# Substitutions in a nanobody against Protein turtle homolog B

A tyrosine stands out on one strand of the target, an Ig-like domain of human Protein turtle homolog B. Near it lie an arginine, a glutamate and a short loop bearing an isoleucine.

Target sequence: PTFTETPPQYIEAKEGGSITMTCTAFGNPKPIVTWLKEGTLLGASGKYQVSDGSLTVTSVSREDRGAYTCRAYSIQGEAVHTTHLLVQ

Starting nanobody sequence: QVQLVESGGGLAQAGGSLRLSCAASGRLSDGYSTAWFRQPPGKEREFVAAGPSDVPITYYADSVKGRFTISRDNAKNTVYLQMNSLKPEDTAVYYCAAGRIFGGANPEKYDYWGQGTQVTVSS

Structure prediction before any mutation:
Amino acid sequence: PTFTETPPQYIEAKEGGSITMTCTAFGNPKPIVTWLKEGTLLGASGKYQVSDGSLTVTSVSREDRGAYTCRAYSIQGEAVHTTHLLVQ
Amino acid sequence: QVQLVESGGGLAQAGGSLRLSCAASGRLSDGYSTAWFRQPPGKEREFVAAGPSDVPITYYADSVKGRFTISRDNAKNTVYLQMNSLKPEDTAVYYCAAGRIFGGANPEKYDYWGQGTQVTVSS
Repeated sequence: PTFTETPPQYIEAKEGGSITMTCTAFGNPKPIVTWLKEGTLLGASGKYQVSDGSLTVTSVSREDRGAYTCRAYSIQGEAVHTTHLLVQ
Repeated sequence: QVQLVESGGGLAQAGGSLRLSCAASGRLSDGYSTAWFRQPPGKEREFVAAGPSDVPITYYADSVKGRFTISRDNAKNTVYLQMNSLKPEDTAVYYCAAGRIFGGANPEKYDYWGQGTQVTVSS
């Protein structure tokens, strides 16, 4: 798979706000996109909203700083992209 | 580094079952994706099954879907291939592979390989 859309290398969010990061993957068969923070798989929760390649981090705090990685998987292998979230 | 050793091969009759094991010397739970490939007599190596390290997603060649199951036991540091409803065309040397990058069906993307175990299915 390949990414047709990825977030910038660095992205900023204000403390208390929300930020959405999007990875759009292309491939045949259609890739599955997952998100990780510092290597830990993220699932849908009150903190994280995960939908079709998009990750929304809600109620951003300084503990949300760090590396967020999207991974696209298919039988053809994977693609990986890492974005760093900066918190003001 | 990881060393891989396959076992569990042998002779089976059509319709039978075998379970292959792949023992690893390094910790597979440290982010290794795993796969099984096979090489039939006189043919090129072909993809059988694979799974990424961090998600419960598995991929299979069309020829084995519904009959074979890849799994792993992190406590035993071992990858398994359960082979049911065996057919003579499943006869091959079976190889276990591992890598930090999920390679899917692409063998050149896996860094570590076992020596293989022979599976022979008679009619």

That tyrosine is target Tyr73, which the nanobody approaches with its CDR2 and CDR3 loops. Numbering runs sequentially along each chain, without an antibody scheme, and residues belong to the binder unless marked as the target's. All structures and binding effects here are computed predictions, not laboratory measurements.

1. Q: In the starting design, Tyr59 of CDR2 rests against target Ser74 and Ile75. What does Tyr59Gln do to predicted affinity? A: It reduces it sharply, and the complex can no longer be modelled reliably. A flexible polar side chain probably cannot replace the broad ring against this target loop.

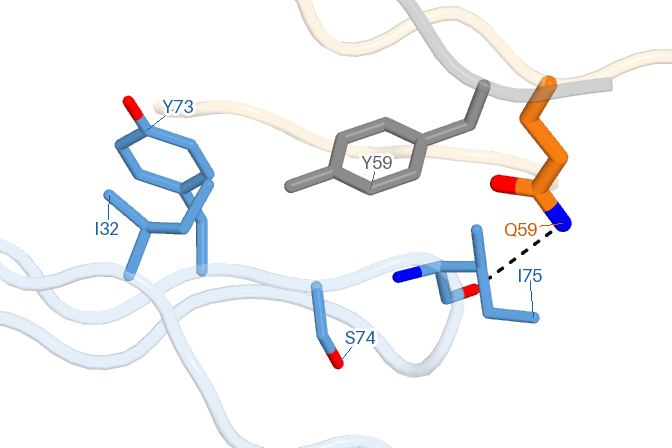
Tyr59Gln, with the old side chain in gray, the new one in orange, and target Ile32, Tyr73, Ser74 and Ile75 in blue. Here and below, any dashes link polar atoms that lie close in one sampled model; the discussion ignores those that don't recur across predictions.

2. Q: Ile101 of CDR3 lies against target Glu78. Would Ile101His be expected to make binding worse or better? A: Neither. Histidine only grazes the glutamate, which suggests that the isoleucine contact contributes little. The starting design remains the current lead.

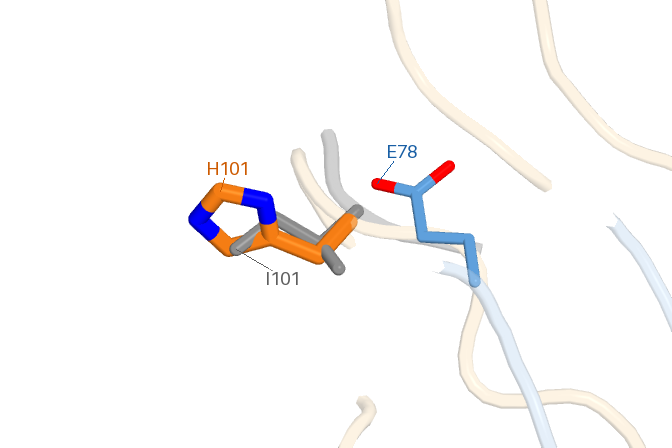
Ile101His beside target Glu78.

3. Q: Tyr59Arg replaces the ring that meets target Ser74 and Ile75. Is predicted binding stronger or weaker? A: Much weaker, with no dependable placement on the target. Arginine is long and charged, and like glutamine it seems a poor substitute for an aromatic face beside target Ile75.

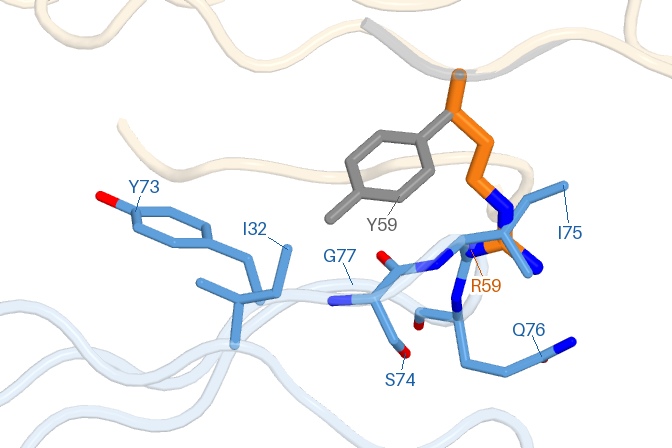
Tyr59Arg laid onto the earlier design's pose, near target Tyr73, Ser74 and Ile75.

4. Q: Asp54 of CDR2 forms a salt bridge with target Arg71 and a hydrogen bond to target Tyr73. Tyr59 meets target Ser74 and Ile75, and Ile101 meets target Glu78. Does Asp54Tyr/Tyr59Phe/Ile101His improve predicted affinity? A: Yes, it improves, and this design becomes the current lead. Tyr54 trades the polar bonds for contact with target Leu36, Phe59 touches target Tyr73, Ser74 and Ile75, and His101 brushes target Glu78. Added hydrophobic contact may outweigh the lost salt bridge, though no single substitution can take the credit.

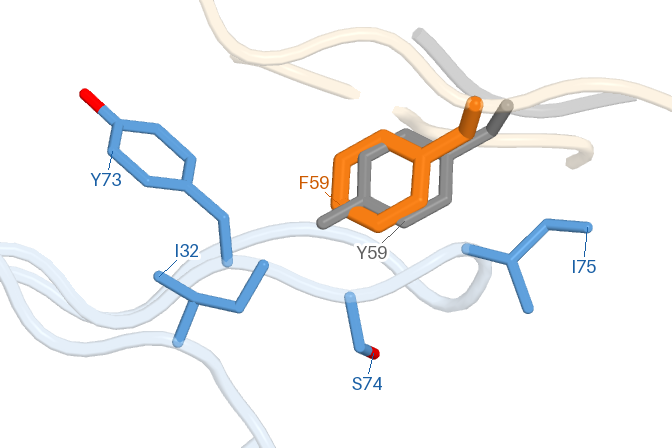
Tyr59Phe among target Ile32, Tyr73, Ser74 and Ile75.

5. Q: Phe59 sits against target Tyr73, Ser74 and Ile75, while Asn106 of CDR3 hydrogen-bonds to the backbone of target Gln76. What does Phe59Tyr/Asn106Asp do to computed affinity? A: It raises it, and both substitutions are carried forward. Tyr59 keeps the same partners, and Asp106 has no lasting contact with the target. Tyr54 gains contact with target Arg71 and Tyr73 and a hydrogen bond to target Glu78, while framework Phe47 leaves target Ile75 and Ile57 leaves target Ile32. The binder seems to settle differently, but either substitution could be responsible.

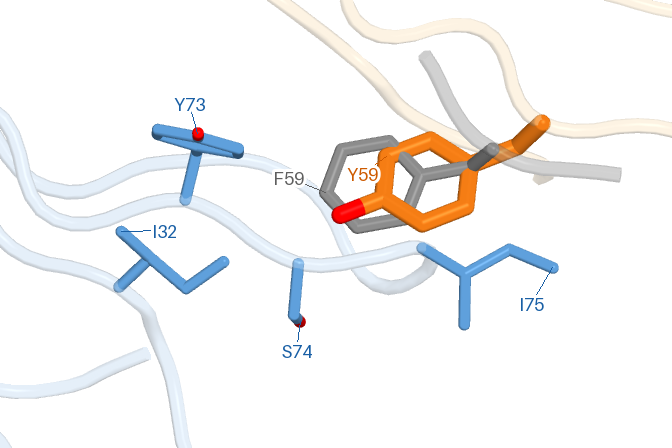
Phe59Tyr among target Ile32, Tyr73, Ser74 and Ile75.

6. Q: Tyr59 touches target Tyr73, Ser74 and Ile75, whereas Arg100 of CDR3 only skims target Glu78. Would Tyr59His/Arg100Lys make modelled binding worse or better? A: Far worse, and no trustworthy complex emerges. The smaller, more polar histidine is the likelier cause, given the earlier sensitivity of position 59, but the lysine may contribute.

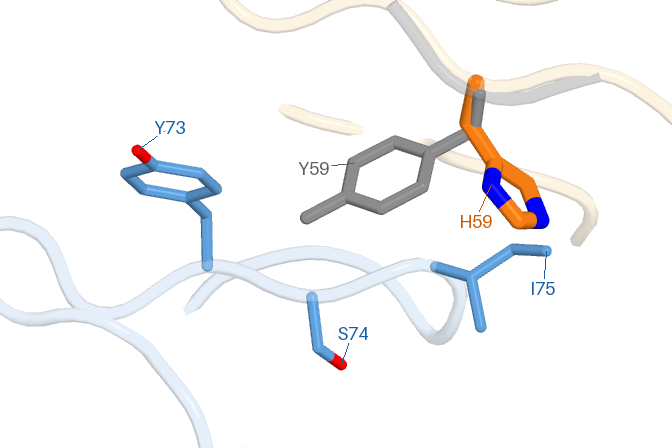
Tyr59His laid onto the earlier design's pose, with target Tyr73, Ser74 and Ile75.

7. Q: Tyr59Phe removes just the hydroxyl from the ring beside target Tyr73, Ser74 and Ile75. Which word fits its predicted binding, stronger or weaker? A: Weaker, so Tyr59 stays. Phe59 keeps those partners and adds target Ile32, while Phe47, Pro56 and Ile57 pick up hydrophobic contacts. However, Tyr54 parts from target Tyr73, and both Tyr54 and His101 lose hydrogen bonds to target Glu78. The hydroxyl may favor a seating that allows those bonds.

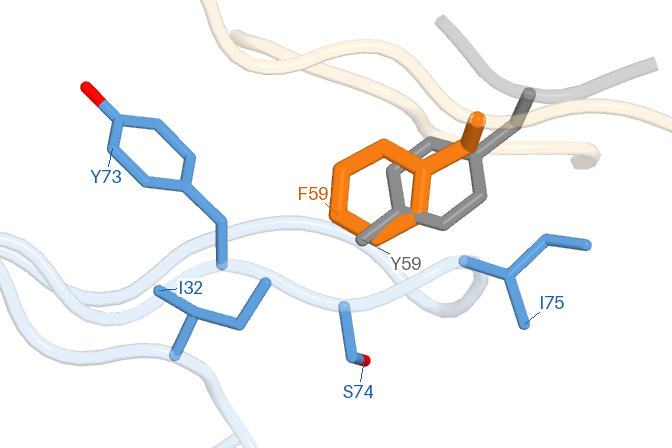
Tyr59Phe with target Ile32, Tyr73, Ser74 and Ile75.

8. Q: Tyr54 lies against target Leu36, Arg71 and Tyr73 and hydrogen-bonds to target Glu78, while Tyr59 meets target Tyr73, Ser74 and Ile75. Does Tyr54Val/Tyr59Trp improve predicted affinity? A: No, it drops steeply. Trp59 retains the tyrosine's partners, but Val54 reaches only target Leu36. Among other shifts, Ile57 leaves target Tyr73 and Phe102 loses its backbone pairing with target Glu78. Valine is probably too short to span its patch, although the bulk of Trp59 could also displace the binder.

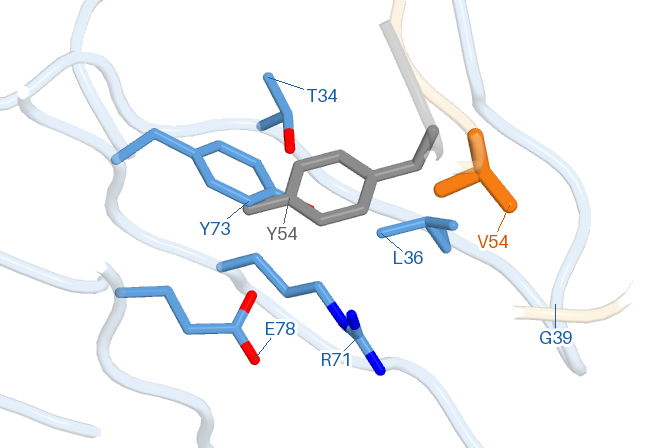
Tyr54Val near target Leu36, Arg71, Tyr73 and Glu78.

9. Q: Arg100 lightly touches target Glu78. Phe102 of CDR3 covers target Gly77 and Glu78, and its backbone hydrogen-bonds to the latter. What does Arg100Lys/Phe102Met do to expected affinity? A: It reduces it greatly, leaving the binding position uncertain. Glycine exposes a flat stretch of target backbone that may suit a ring better than a flexible methionine, though the lysine's effect is not separated out.

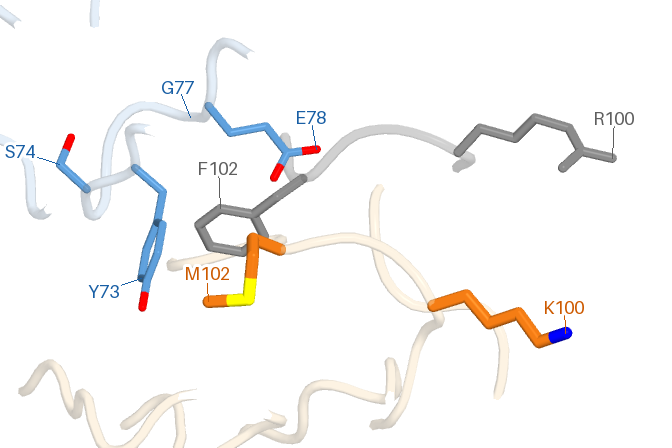
Arg100Lys/Phe102Met near target Tyr73, Ser74, Gly77 and Glu78.

10. Q: Tyr54 spans target Leu36, Arg71 and Tyr73, and both it and His101 hydrogen-bond to target Glu78. Ala105 of CDR3 pairs backbone to backbone with target Ile75. Would Tyr54Ile/His101Ile/Ala105Arg make predicted binding worse or better? A: Much worse, without a credible bound arrangement. Neither isoleucine side chain can hydrogen-bond, and arginine might crowd the backbone pairing, so several causes are plausible.

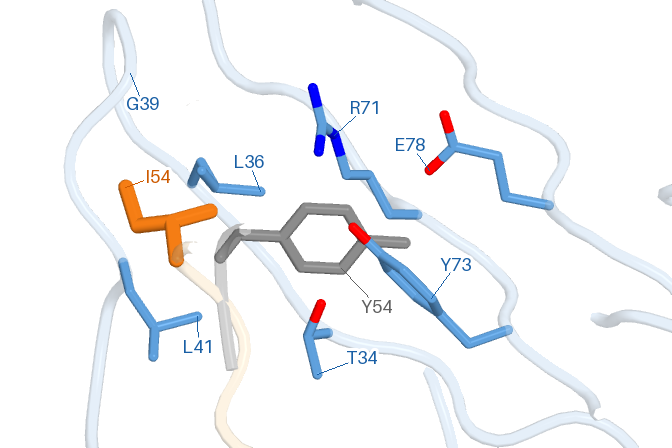
Tyr54Ile near target Leu36, Arg71, Tyr73 and Glu78.

11. Q: Tyr54 hydrogen-bonds to target Glu78, Tyr59 meets target Tyr73 through Ile75, and Phe102 covers target Gly77 and Glu78. Is the computed binding of Tyr54Phe/Tyr59Val/Phe102Leu stronger or weaker? A: Far weaker, and the model is too uncertain to show new contacts. Losing a hydroxyl and two rings together probably weakens the hold of both loops.

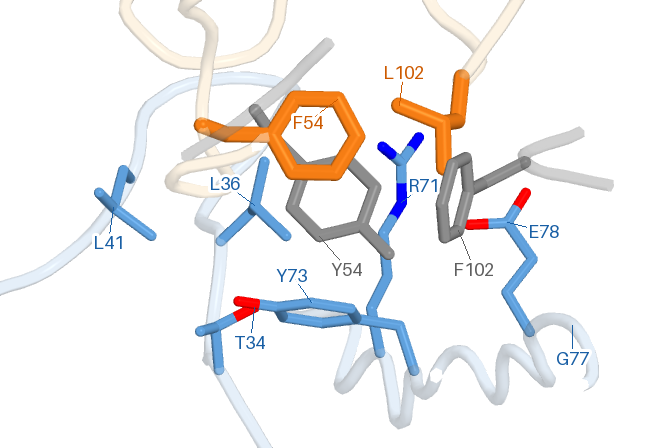
Tyr54Phe/Phe102Leu with target Leu36, Arg71, Tyr73, Gly77 and Glu78.

12. Q: Tyr54 contacts target Leu36, Arg71, Tyr73 and Glu78, and its neighbor Val55 nestles against target Leu41 and Tyr73. Does Tyr54Asn/Val55Gln improve modelled affinity? A: No, it falls a long way, with no reliable fit to the target. Polar amides are likely poor partners for a surface rich in leucine and tyrosine.

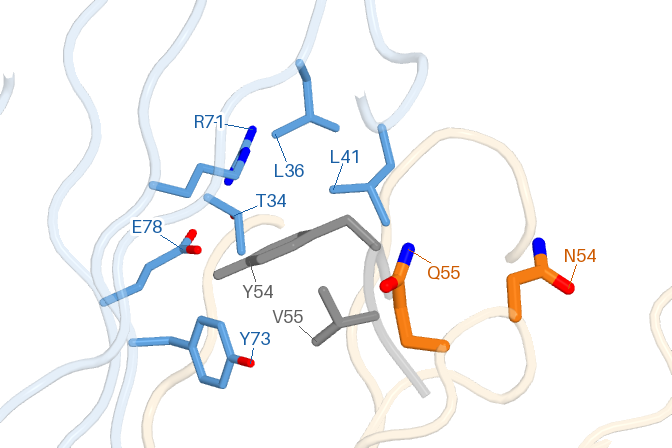
Tyr54Asn/Val55Gln laid onto the earlier design's pose, near target Leu36, Leu41, Arg71 and Tyr73.

13. Q: Phe102 lies over target Gly77 and Glu78, while Gly104 of CDR3 skirts target Ser74 through Gly77. What does Phe102Asp/Gly104Ala do to predicted affinity? A: It lowers it severely, and no convincing complex forms in the model. Aspartate may be repelled by target Glu78, and alanine adds a methyl group where room may be scarce.

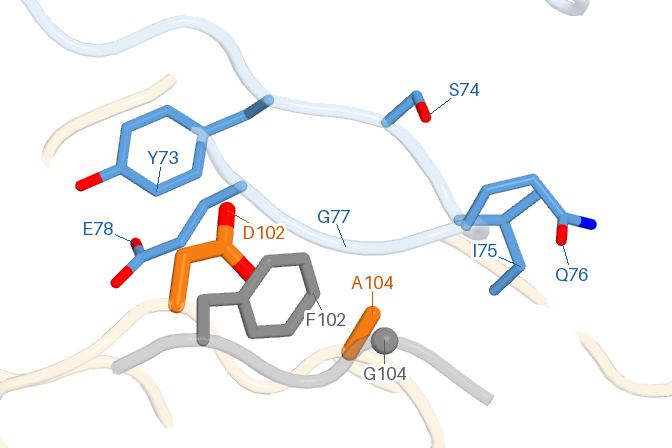
Phe102Asp/Gly104Ala along target Tyr73 through Glu78.

14. Q: Tyr54 reaches target Leu36, Arg71, Tyr73 and Glu78, Ile57 of CDR2 leans on target Tyr73, and Gly104 skims the target loop. Would Tyr54Leu/Ile57Met/Gly104Lys be expected to make binding worse or better? A: Far worse, with the binder's placement unresolved. Leucine lacks the tyrosine's reach and hydroxyl, and lysine may not fit where glycine does. The methionine's part is unclear.

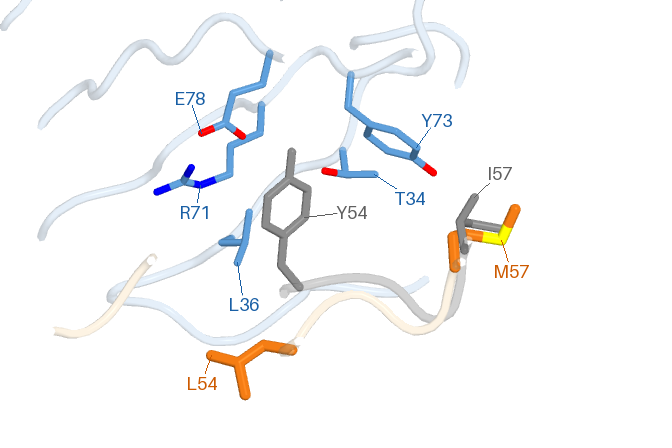
Tyr54Leu/Ile57Met laid onto the earlier design's pose, near target Leu36, Arg71, Tyr73 and Glu78.

15. Q: Tyr54Trp replaces the ring that meets target Leu36, Arg71 and Tyr73, along with the hydroxyl beside target Glu78. Is predicted binding stronger or weaker? A: Stronger, making this the current lead. Trp54 lies against all of those residues and adds a hydrogen bond to target Thr34. The larger indole apparently covers the strands well enough to offset the loss of hydrogen bonds from Tyr54 and His101 to target Glu78.

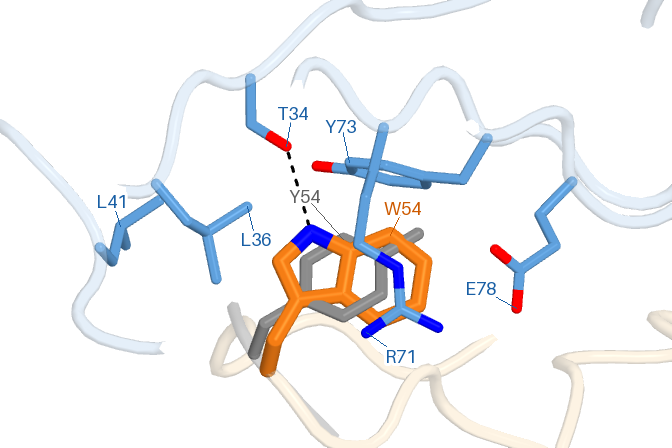
Tyr54Trp near target Thr34, Leu36, Arg71, Tyr73 and Glu78.

16. Q: Val55 touches target Leu41 and Tyr73, and Phe102 covers target Gly77 and Glu78. Does Val55Ile/Phe102Met improve computed affinity? A: No, it drops heavily, and no contacts can be assigned with confidence. Phe102Met also appears in design 9, which casts suspicion on the loss of the ring, although neither design tests it alone.

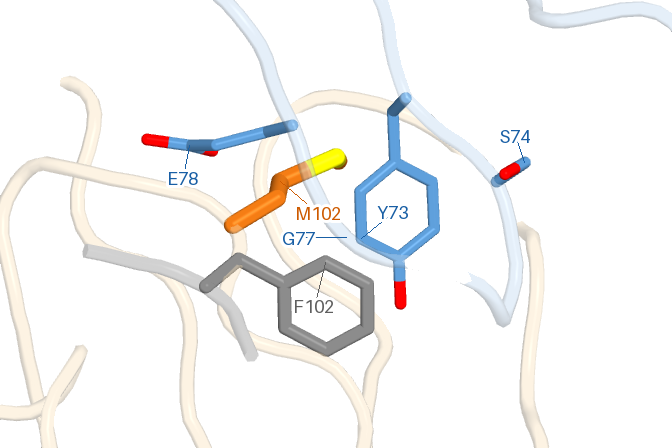
Phe102Met near target Tyr73, Ser74, Gly77 and Glu78.

17. Q: Tyr59 rests against target Tyr73, Ser74 and Ile75, and Gly104 grazes target Ile75 through Gly77. What does Tyr59Leu/Gly104Tyr do to predicted affinity? A: It reduces it markedly, leaving no well-defined complex. Leucine may lack the flat face that position 59 seems to need, and tyrosine at 104 could collide with the target loop.

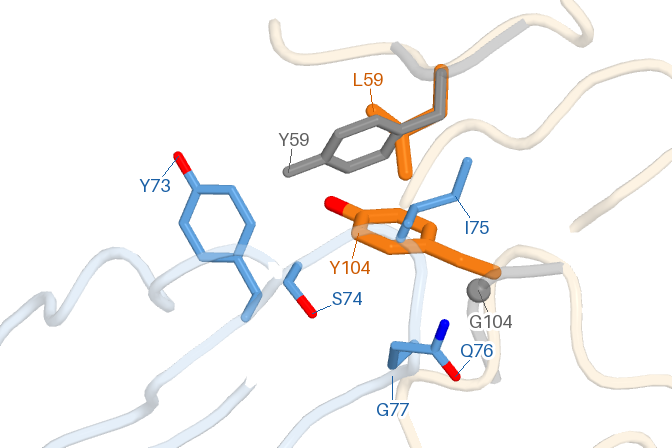
Tyr59Leu/Gly104Tyr laid onto the earlier design's pose, along target Tyr73 through Gly77.

18. Q: Ile57 leans on target Tyr73, and Lys109 of CDR3 hydrogen-bonds to the backbone of target Gln76. Would Ile57Ser/Lys109Tyr make modelled binding worse or better? A: Much worse, with no dependable bound structure. Serine offers little hydrophobic surface, and tyrosine may be unable to reproduce the lysine's bond. Either loss could explain the result.

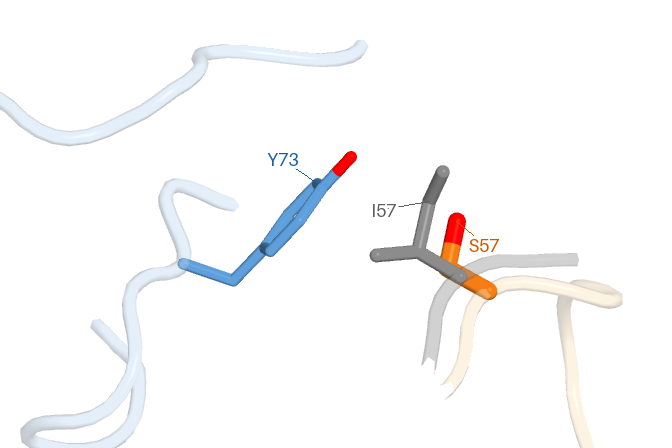
Ile57Ser laid onto the earlier design's pose, beside target Tyr73.

The best overall is design 15, which differs from the start by Asp54Trp/Ile101His/Asn106Asp. It is predicted to bind far better than the starting nanobody, and its interface is modelled with confidence.

Final sequence: QVQLVESGGGLAQAGGSLRLSCAASGRLSDGYSTAWFRQPPGKEREFVAAGPSWVPITYYADSVKGRFTISRDNAKNTVYLQMNSLKPEDTAVYYCAAGRHFGGADPEKYDYWGQGTQVTVSS

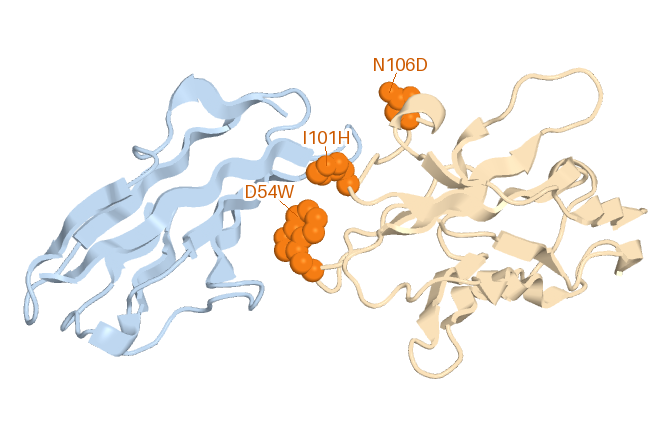
The whole final complex, with the target in pale blue, the binder in pale orange and the side chains that differ from the start as orange spheres.

The predictions favor a binder that surrounds target Tyr73 with aromatic and hydrophobic side chains. Position 54 does best with tryptophan, which stretches across target Leu36, Arg71, Tyr73 and Glu78 and hydrogen-bonds to target Thr34. Position 59 prefers tyrosine, with phenylalanine worse and glutamine or arginine far worse. Pro52, Val55 and Ile57 complete the cluster.

In CDR3, the favored design keeps Phe102 over target Gly77 and Glu78, a glycine at 104, and hydrogen bonds to the target backbone from the main chain of Phe102 and Ala105 and from Lys109. Histidine and isoleucine at 101 fare about equally in the starting design, and Asp106 has no demonstrated benefit of its own.

The predictions discourage aliphatic or small polar replacements for the ring at 54, polar residues at 55 or 57, removal of the ring at 102 and added bulk at 104. These cautions come from combined substitutions, so they are less certain than the preferences for Trp54 and Tyr59.